The target was a DUF3168 domain-containing protein from Microbulbifer, and the binder was a helical minibinder of 90 residues.

Target sequence: MIEQSLTTWLRALGATSVRPLFLQVDDAMPGITYTPVAERSSLGIDGTPDTQVSQIQIDVWALSYNDVKSLAQSVMDLNGFAGDFSGLHVGLVEAARNFEDFDAETRRYRVSIDLTIYS

Starting binder: NPLTKEELERFIEELENAPESELQEKIGQFFNFIKFAARNGMISEEVKEVLKRAMEKFREEYKKAKGKNRKRYLELLIAAAEAAALAANQ

Predicted structure:
């Protein structure tokens, strides 16, 4: 399943907490949330599904600006990634920065990144 | 026959030293090697530790690397992390 591999990748990149949708107040930093946005199939020549396309929003959270930018860059480095892993074929990963902000209530910096995974 | 520490260390060294043009093929061979071993119960705790050490080394190298070398160590890091996860679920 793509979410299991994605979680493995994000932890390997240095995320301490990796959660779907949102982080808990007590989750250790730096943290990453992932939110599946869309999933679709493209069709092959004979009309059967050829490629699965998964669109996932990645939010990188950290307590310092340098930490959030560093981890976000590691996620951006997935841009262009391809290979076969854990029985999952990944034809391409595209990564694009979306926005950055700061949550004054929790004092956490955020960088949002859009991943598109072709499998 | 159980997978030995020395066999795994040699494979990992071959991955780290592979020409860039061959890296993805060798990663695939590495993953198939670990998958076969895990499916057949051939992975010891000693071998799991070698995988974890490889992941740690590749992360350290990734953090230091620039340019093409950085992308190379990212690919190695991801491969080691996926292999370690597969081995843990044997």
């Amino acid at each position: 399943m793509i979410e299991q591999s994605l979680t493995t990748w994000l932890r390997a990149l240095g995320a301490t907490s990796v959660r779907p949708l949102f982080l808990q107040v007590d989750d250790a930093m730096p943290g990453i949330t992932y939110t599946p946005v869309a999933e679709r199939s493209s069709l092959g020549i004979d009309g059967t599904p050829d490629t699965q396309v998964s669109q996932i929003q990645i939010d990188v959270w950290a307590l310092s600006y340098n930490d959030v930018k560093s981890l976000a860059q590691s996620v951006m480095d997935l841009n262009g990634f391809a290979g076969d892993f854990s029985g999952l074929h990944v034809g391409l990963v595209e990564a694009a920065r979306n926005f950055e902000d700061f949550d004054a209530e929790t004092r956490r910096y955020r960088v949002s990144i859009d991943l598109t995974i072709y499998s | 026959n159980p997978l030995t520490k020395e066999e795994l260390e040699r494979f990992i060294e071959e991955l780290e030293n592979a020409p860039e043009s061959e890296l993805q093929e060798k990663i695939g061979q590495f993953f198939n090697f670990i998958k076969f071993a895990a499916r057949n119960g051939m992975i010891s705790e000693e071998v799991k530790e070698v995988l974890k050490r490889a992941m740690e080394k590749f992360r350290e190298e990734y953090k230091k690397a620039k340019g093409k070398n950085r992308k190379r160590y990212l690919e190695l890091l991801i491969a080691a992390a996926e292999a370690a996860a597969l081995a843990a679920n044997q």

The site spanned two target helices, one bearing Ser5, Thr8, Trp9, Ala12 and Leu13 and the other Ser74, Asp77 and Leu78, along with the loop and strand from Phe81 to Ser86. All structures and binding changes here were computed, not measured.

## Candidate 1: Y62N/E82Y

Binder Tyr62, in helix 3, hydrogen-bonded to target Ser74 and Asp77. Binder Glu82, in helix 4, hydrogen-bonded to target Ser5, Trp9 and Ser86 and lay against Trp9 and Phe85. The Y62N/E82Y variant's predicted affinity sank far below the running best, then the starting design. No reliable complex emerged, and neither swap could be blamed alone.

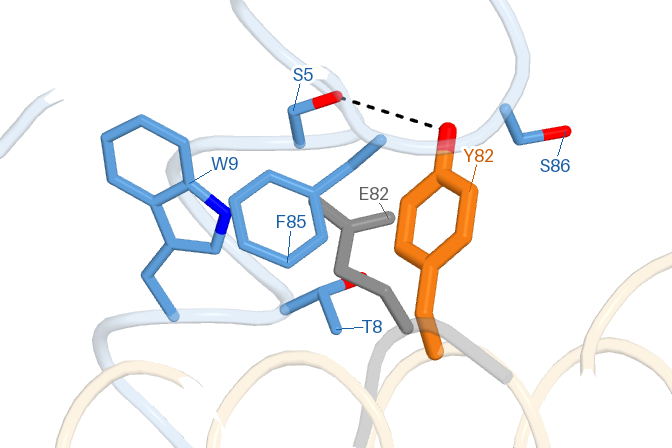
E82Y near target Ser5, Trp9 and Phe85, with the old side chain gray, the new one orange and target residues blue. Only one of the repeated predictions is pictured each time, with dashes for its possible hydrogen bonds; the discussion ignores those that don't recur across predictions.

## Candidate 2: E82M/L86F

E82M replaced the same hydrogen-bonding glutamate, while L86F changed a helix 4 leucine with no lasting target contact. Engineered into the running best, the pair tightened predicted binding, and both were kept. Met82 packed against target Ser5, Thr8, Trp9 and Phe85, and Phe86 only grazed target Ser86. A flexible, nonpolar chain plausibly suited this aromatic patch better than a carboxylate, though the swaps' contributions were not separated.

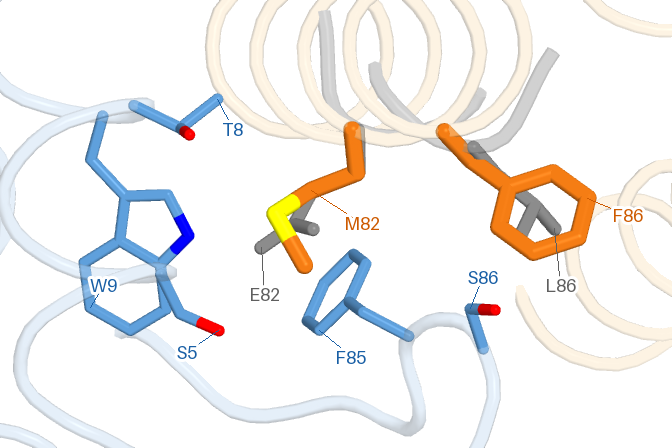
E82M/L86F beside target Ser5, Thr8, Trp9, Phe85 and Ser86.

## Candidate 3: I78K

Binder Ile78, in helix 4, rested on target Trp9, Phe81 and Phe85. With I78K adopted, the binder was predicted to bind far more loosely. It moved to a different pose, where Lys78 met target Leu21 and Phe22 and formed a salt bridge with Asp59, close to the like charge of Arg110. The original aromatic cluster probably could not accommodate a charged group.

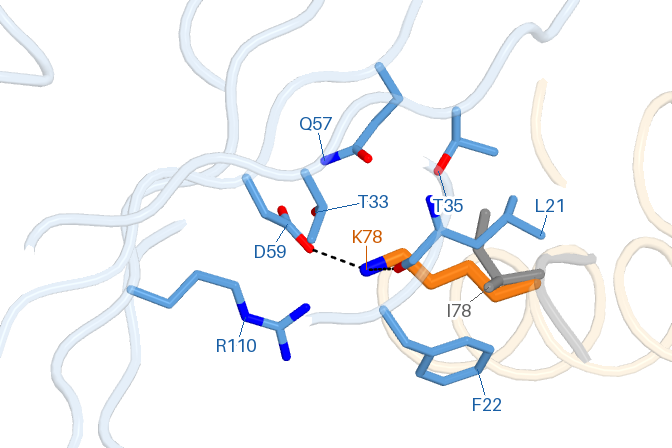
I78K with target Leu21, Phe22, Asp59 and Arg110, the two designs superimposed.

## Candidate 4: F31Y

Binder Phe31, in helix 2, packed against target Phe85 and Ser86. The F31Y variant's computed affinity fell below the running best. Tyr31 touched the same residues, so the contacts did not explain the drop. The added hydroxyl may have been a poor fit in a snug space.

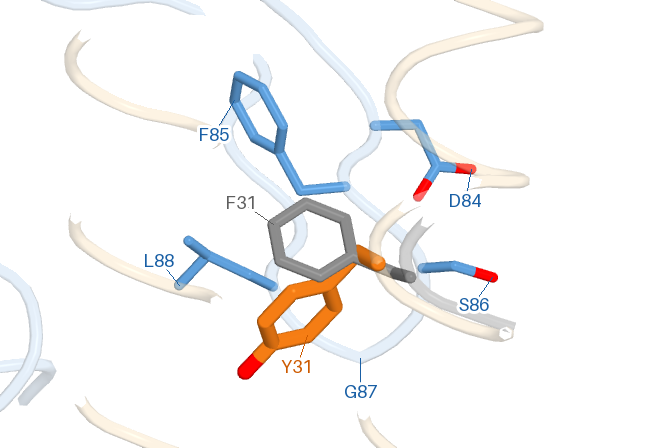
F31Y beside target Asp84, Phe85 and Ser86.

## Candidate 5: F31L/L77V

This candidate shrank both binder Phe31, on target Phe85 and Ser86, and helix 4's Leu77, on target Ala12. Together the swaps greatly loosened modelled binding. Leu31 kept the old partners, but Val77 hardly reached Ala12, and binder Met82 lost target Ser5 and Thr8. Binder Asn32 and Phe86 gained contacts with target Ser86. Helix 4 may have become less well seated against the target's first helix, through either swap or both.

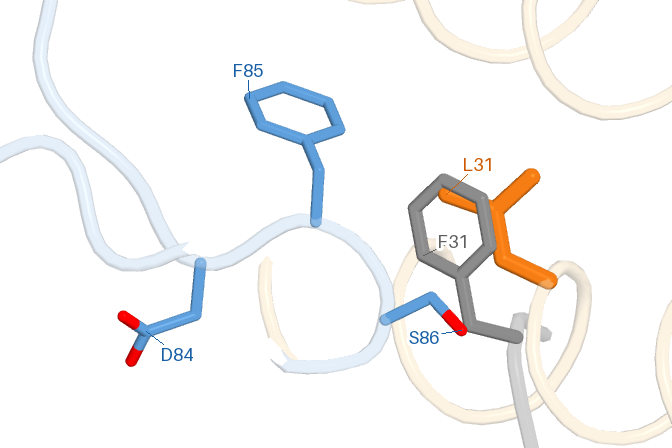
F31L beside target Asp84, Phe85 and Ser86.

## Candidate 6: F31V/Y62D

Binder Phe31 lay on target Phe85 and Ser86, while binder Tyr62 lay on target Ser74 and hydrogen-bonded to Asp77. Carrying F31V/Y62D, the binder was expected to hold the target much more weakly. The model could not place it with confidence. Both rings were gone and Asp62 would have brought negative charge near target Asp77, so several causes were plausible.

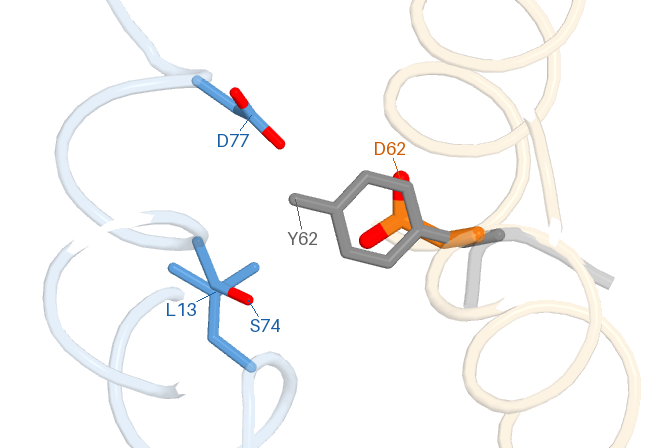
Y62D overlaid on the earlier pose, with target Leu13, Ser74 and Asp77.

## Candidate 7: F31W

F31W enlarged the binder ring that sat on target Phe85 and Ser86. Predicted affinity dropped below the running best. Trp31 retained both partners, and binder Ile27 and Ala79 also came to rest on Phe85, so lost contacts were not the cause. As tyrosine had also fared worse, the space seemed to suit nothing larger than phenylalanine.

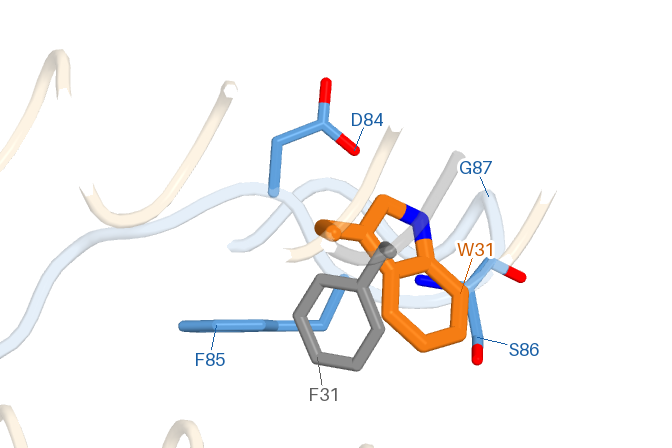
F31W beside target Asp84, Phe85, Ser86 and Gly87.

## Candidate 8: Y62F

Y62F removed the hydroxyl from binder Tyr62, which touched target Ser74 and hydrogen-bonded to Asp77. The swap strengthened computed binding and joined the running best. Phe62 gave up the hydrogen bond but packed against target Leu13, Ser74 and Asp77. A shorter ring side chain may have settled more easily between the target's helices.

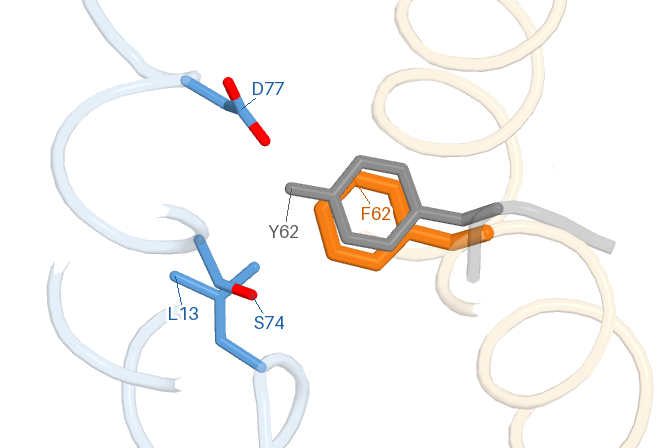
Y62F among target Leu13, Ser74 and Asp77.

## Candidate 9: Q24R

Binder Gln24, in helix 2, only brushed target Ala82, Gly83 and Asp84. Once Q24R was in place, the binder was predicted to bind more tightly, and the swap was carried forward. Arg24 lay against target Ala82 and hydrogen-bonded to its backbone. Arginine's length suits reaching an exposed loop, but this alone did not show that the new bond caused the gain.

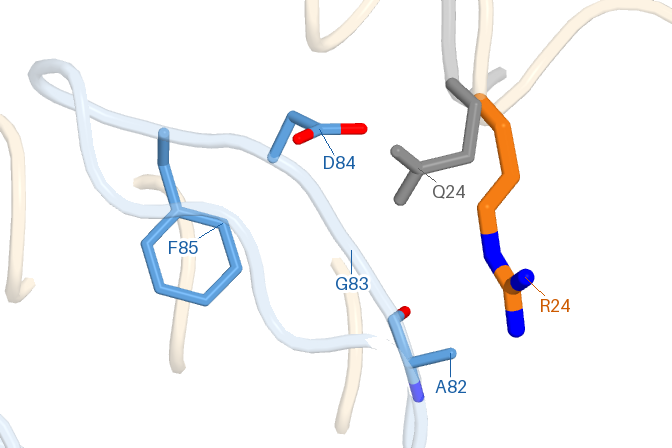
Q24R beside the target's Ala82, Gly83 and Asp84.

## Candidate 10: M82S

Binder Met82 covered target Ser5, Thr8, Trp9 and Phe85. The M82S variant's modelled affinity was lower than that of the running best. Ser82 made only glancing contact with Thr8, Trp9 and Phe85, and was probably too short to cover the patch.

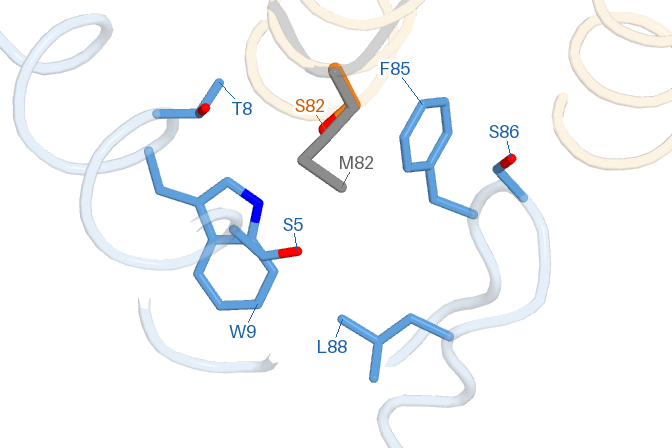
M82S facing target Ser5, Thr8, Trp9 and Phe85.

## Candidate 11: A81V

Binder Ala81, in helix 4, lightly touched target Thr8 and Ala12. Built into the running best, A81V sharply weakened predicted binding. No dependable pose was found. The light contact had probably marked a close approach between helices, with no room for a branched side chain.

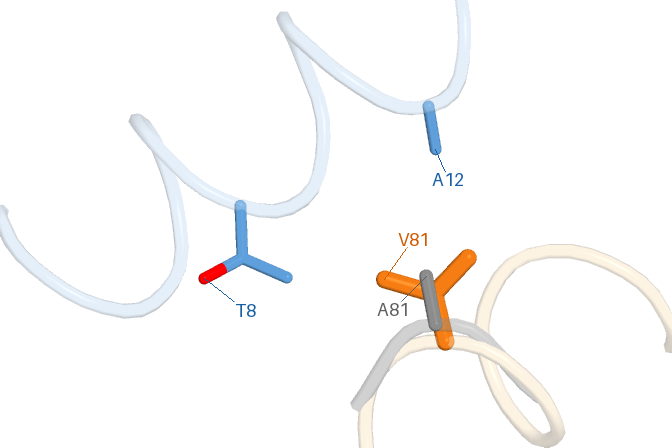
A81V opposite target Thr8 and Ala12.

## Candidate 12: M82Q

M82Q put a polar chain of similar length in place of binder Met82, which packed on target Ser5, Thr8, Trp9 and Phe85. The resulting binder was computed to bind more loosely. Gln82 hydrogen-bonded to Ser5 and still lay on Trp9 and Phe85, but no longer packed against Thr8. Length alone seemed insufficient, and nonpolar coverage appeared to be worth more here than a hydrogen bond.

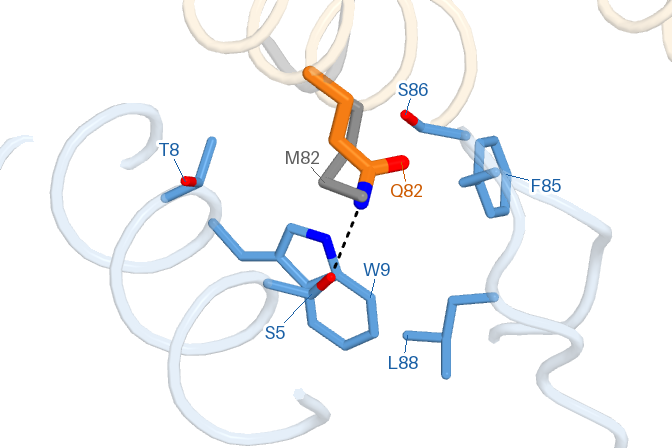
M82Q facing target Ser5, Thr8, Trp9 and Phe85.

## Candidate 13: F62Y/R70F

Binder Phe62 packed against target Leu13, Ser74 and Asp77, and binder Arg70, in helix 4, formed a salt bridge with that aspartate. The F62Y/R70F variant's expected affinity fell far below the running best. Its placement on the target was uncertain. Earlier designs had docked with Tyr62, so losing the salt bridge was the likelier cause, although R70F was not tried alone.

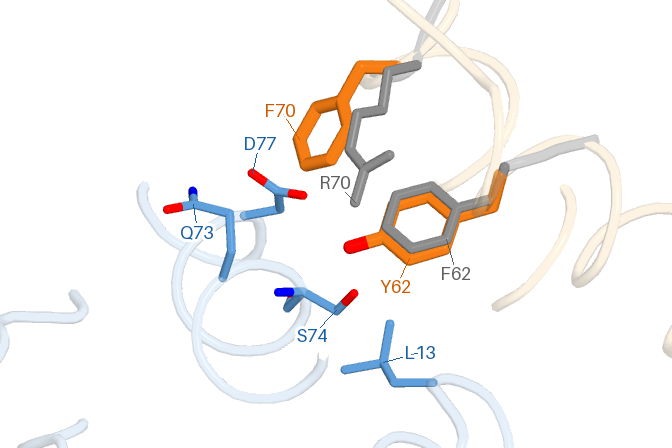
F62Y/R70F overlaid on the earlier pose, with target Leu13, Gln73, Ser74 and Asp77.

## Candidate 14: F31Q/R59I

Binder Phe31 lay on target Phe85 and Ser86, and binder Arg59, in helix 3, hydrogen-bonded to the backbone of target Ala12. The two swaps together loosened predicted binding greatly. The model settled on no convincing complex. Glutamine lacks the ring and isoleucine cannot donate a side-chain hydrogen bond, so either loss could have mattered.

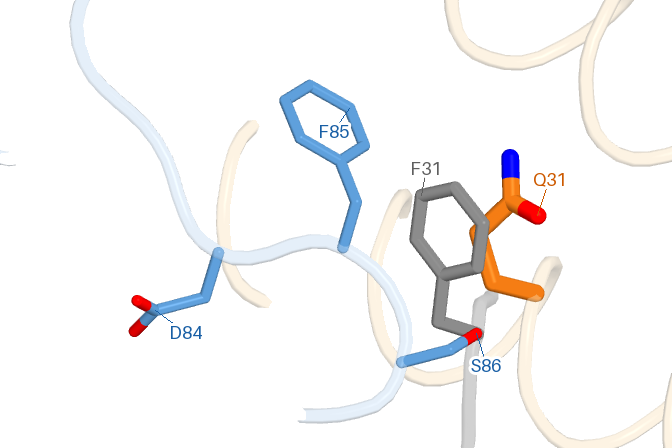
F31Q near target Asp84, Phe85 and Ser86.

## Candidate 15: I78K

I78K came up again, now in a binder carrying Phe62 and Arg24, with Ile78 still against target Trp9, Phe81 and Phe85. This binder was modelled as binding far more loosely than the running best. No trustworthy pose appeared this time, which reinforced the inference that the aromatic cluster needed a nonpolar partner.

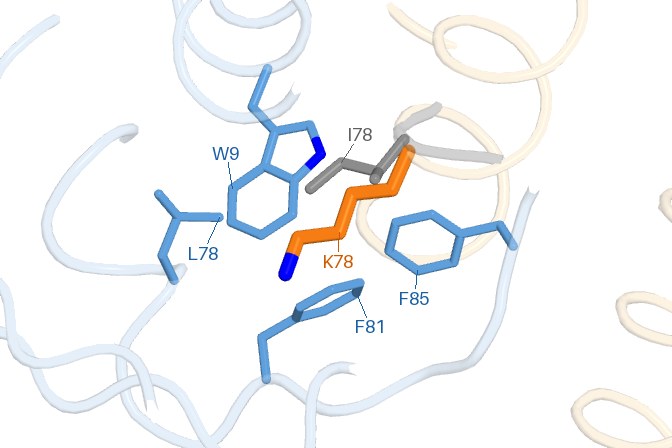
I78K overlaid on the earlier pose, with target Trp9, Leu78, Phe81 and Phe85.

## Candidate 16: R24P

Binder Arg24 touched target Ala82 and hydrogen-bonded to its backbone. The R24P variant's predicted affinity stayed about level with the running best, and Arg24 was retained. Pro24 made no consistent target contact. The arginine's bond therefore looked dispensable, and the contacts left its earlier advantage over glutamine unexplained.

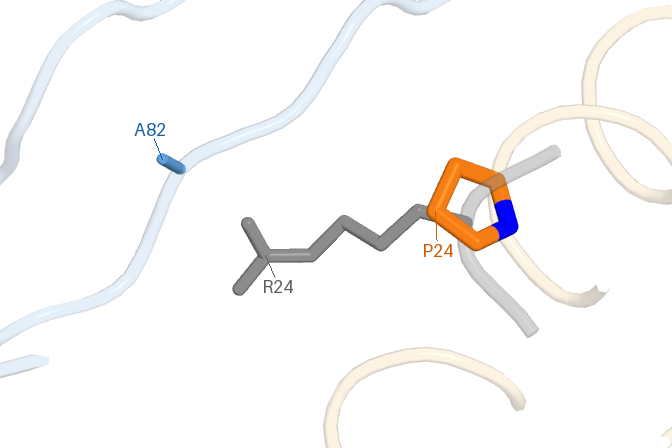
R24P near target Ala82.

## Candidate 17: A81L

A81L changed the binder alanine that skimmed target Thr8 and Ala12. The swap loosened computed binding by a wide margin. As with valine, the binder could not be docked with confidence. Moving the branch farther from the backbone had not helped, suggesting that bulk itself was the problem.

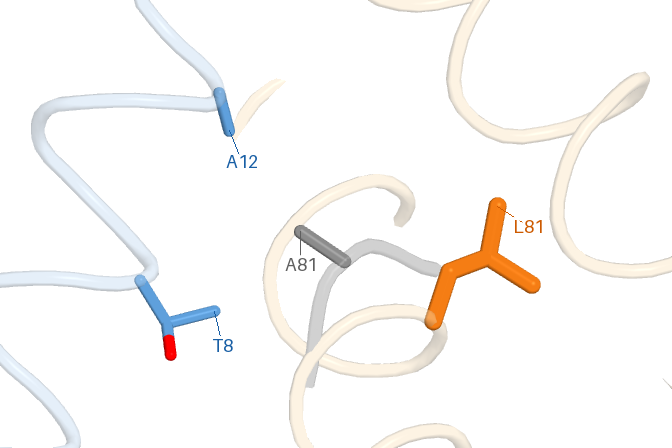
A81L overlaid on the earlier pose, with target Thr8 and Ala12.

## Candidate 18: F62H

Binder Phe62 sat against target Leu13, Ser74 and Asp77 without a hydrogen bond. With F62H adopted, the binder was predicted to bind more tightly, and it became the running best. His62 no longer packed on Leu13, but stayed against Ser74 and Asp77 and hydrogen-bonded to Asp77. Histidine probably combined a compact ring with a donor for the carboxylate, which tyrosine had offered only on a longer side chain.

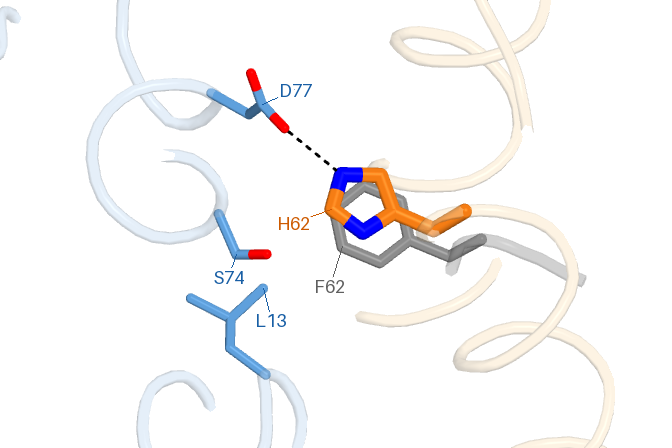
F62H among target Leu13, Ser74 and Asp77.

## Candidate 19: R59E

R59E reversed the charge of binder Arg59, which hydrogen-bonded to the backbone of target Ala12. Modelled affinity sank far below the running best. Glu59 merely brushed target Ala12, Leu13 and Gly14, while binder Lys71 gained a hydrogen bond to the backbone of target Asn79. Ala12 lies near the end of a helix, where exposed carbonyls favor donors and positive charge, so a carboxylate was probably a poor match.

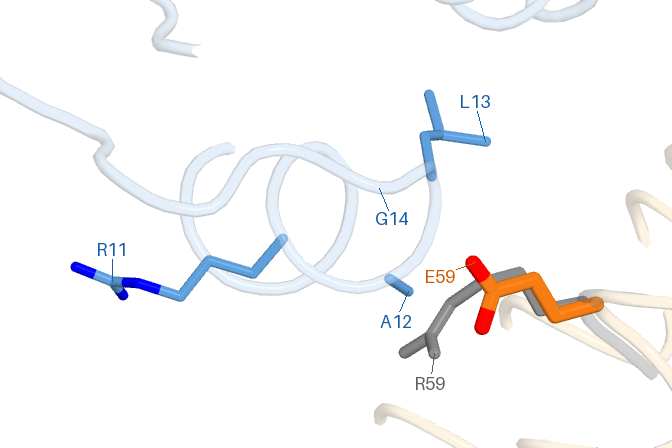
R59E beside target Arg11, Ala12, Leu13 and Gly14.

## What the predictions favored

The best design was candidate 18, which differed from the start by Q24R/Y62H/E82M/L86F. It was predicted to bind far more tightly than the starting design, with a confidently modelled interface.

Final binder: NPLTKEELERFIEELENAPESELREKIGQFFNFIKFAARNGMISEEVKEVLKRAMEKFREEHKKAKGKNRKRYLELLIAAAMAAAFAANQ

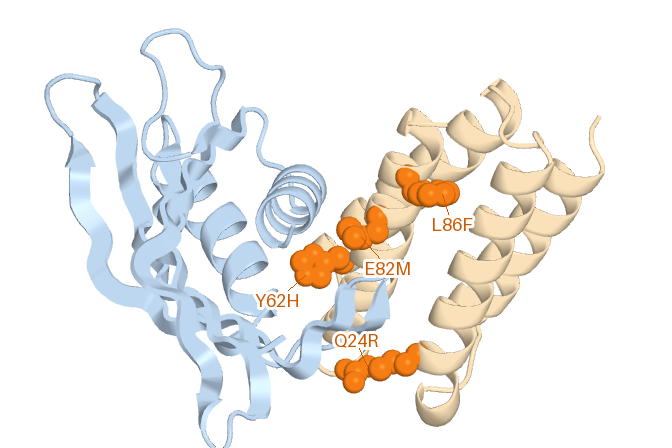
The final complex, with the target pale blue, the binder pale orange and the side chains that differ from the start as orange spheres.

At the center of the site, the predictions favored nonpolar side chains against target Trp9, Phe81 and Phe85. Binder Ile78 met all three, Met82 extended the cover to target Ser5 and Thr8, and Phe31 lay on Phe85. Binder Leu74, Glu75 and Leu77 added packing on target Leu78, Phe81 and Ala12 respectively, though none was varied alone. Binder position 81 did best as a small alanine.

Around that center, the predictions favored hydrogen-bond donors and positive charge. Binder His62 and Arg70 paired with target Asp77, and binder Arg59 with the backbone of target Ala12. Binder position 24 accepted either arginine or proline, and the value of binder Phe86 remained unresolved.

The binder changes to avoid, by these predictions, were lysine at 78, added bulk at 81, a negative charge at 59, serine or glutamine at 82, and anything larger than phenylalanine at 31. Smaller residues at 31 and 77, asparagine or aspartate at 62, tyrosine at 82 and loss of Arg70 also looked risky, but were seen only alongside other swaps.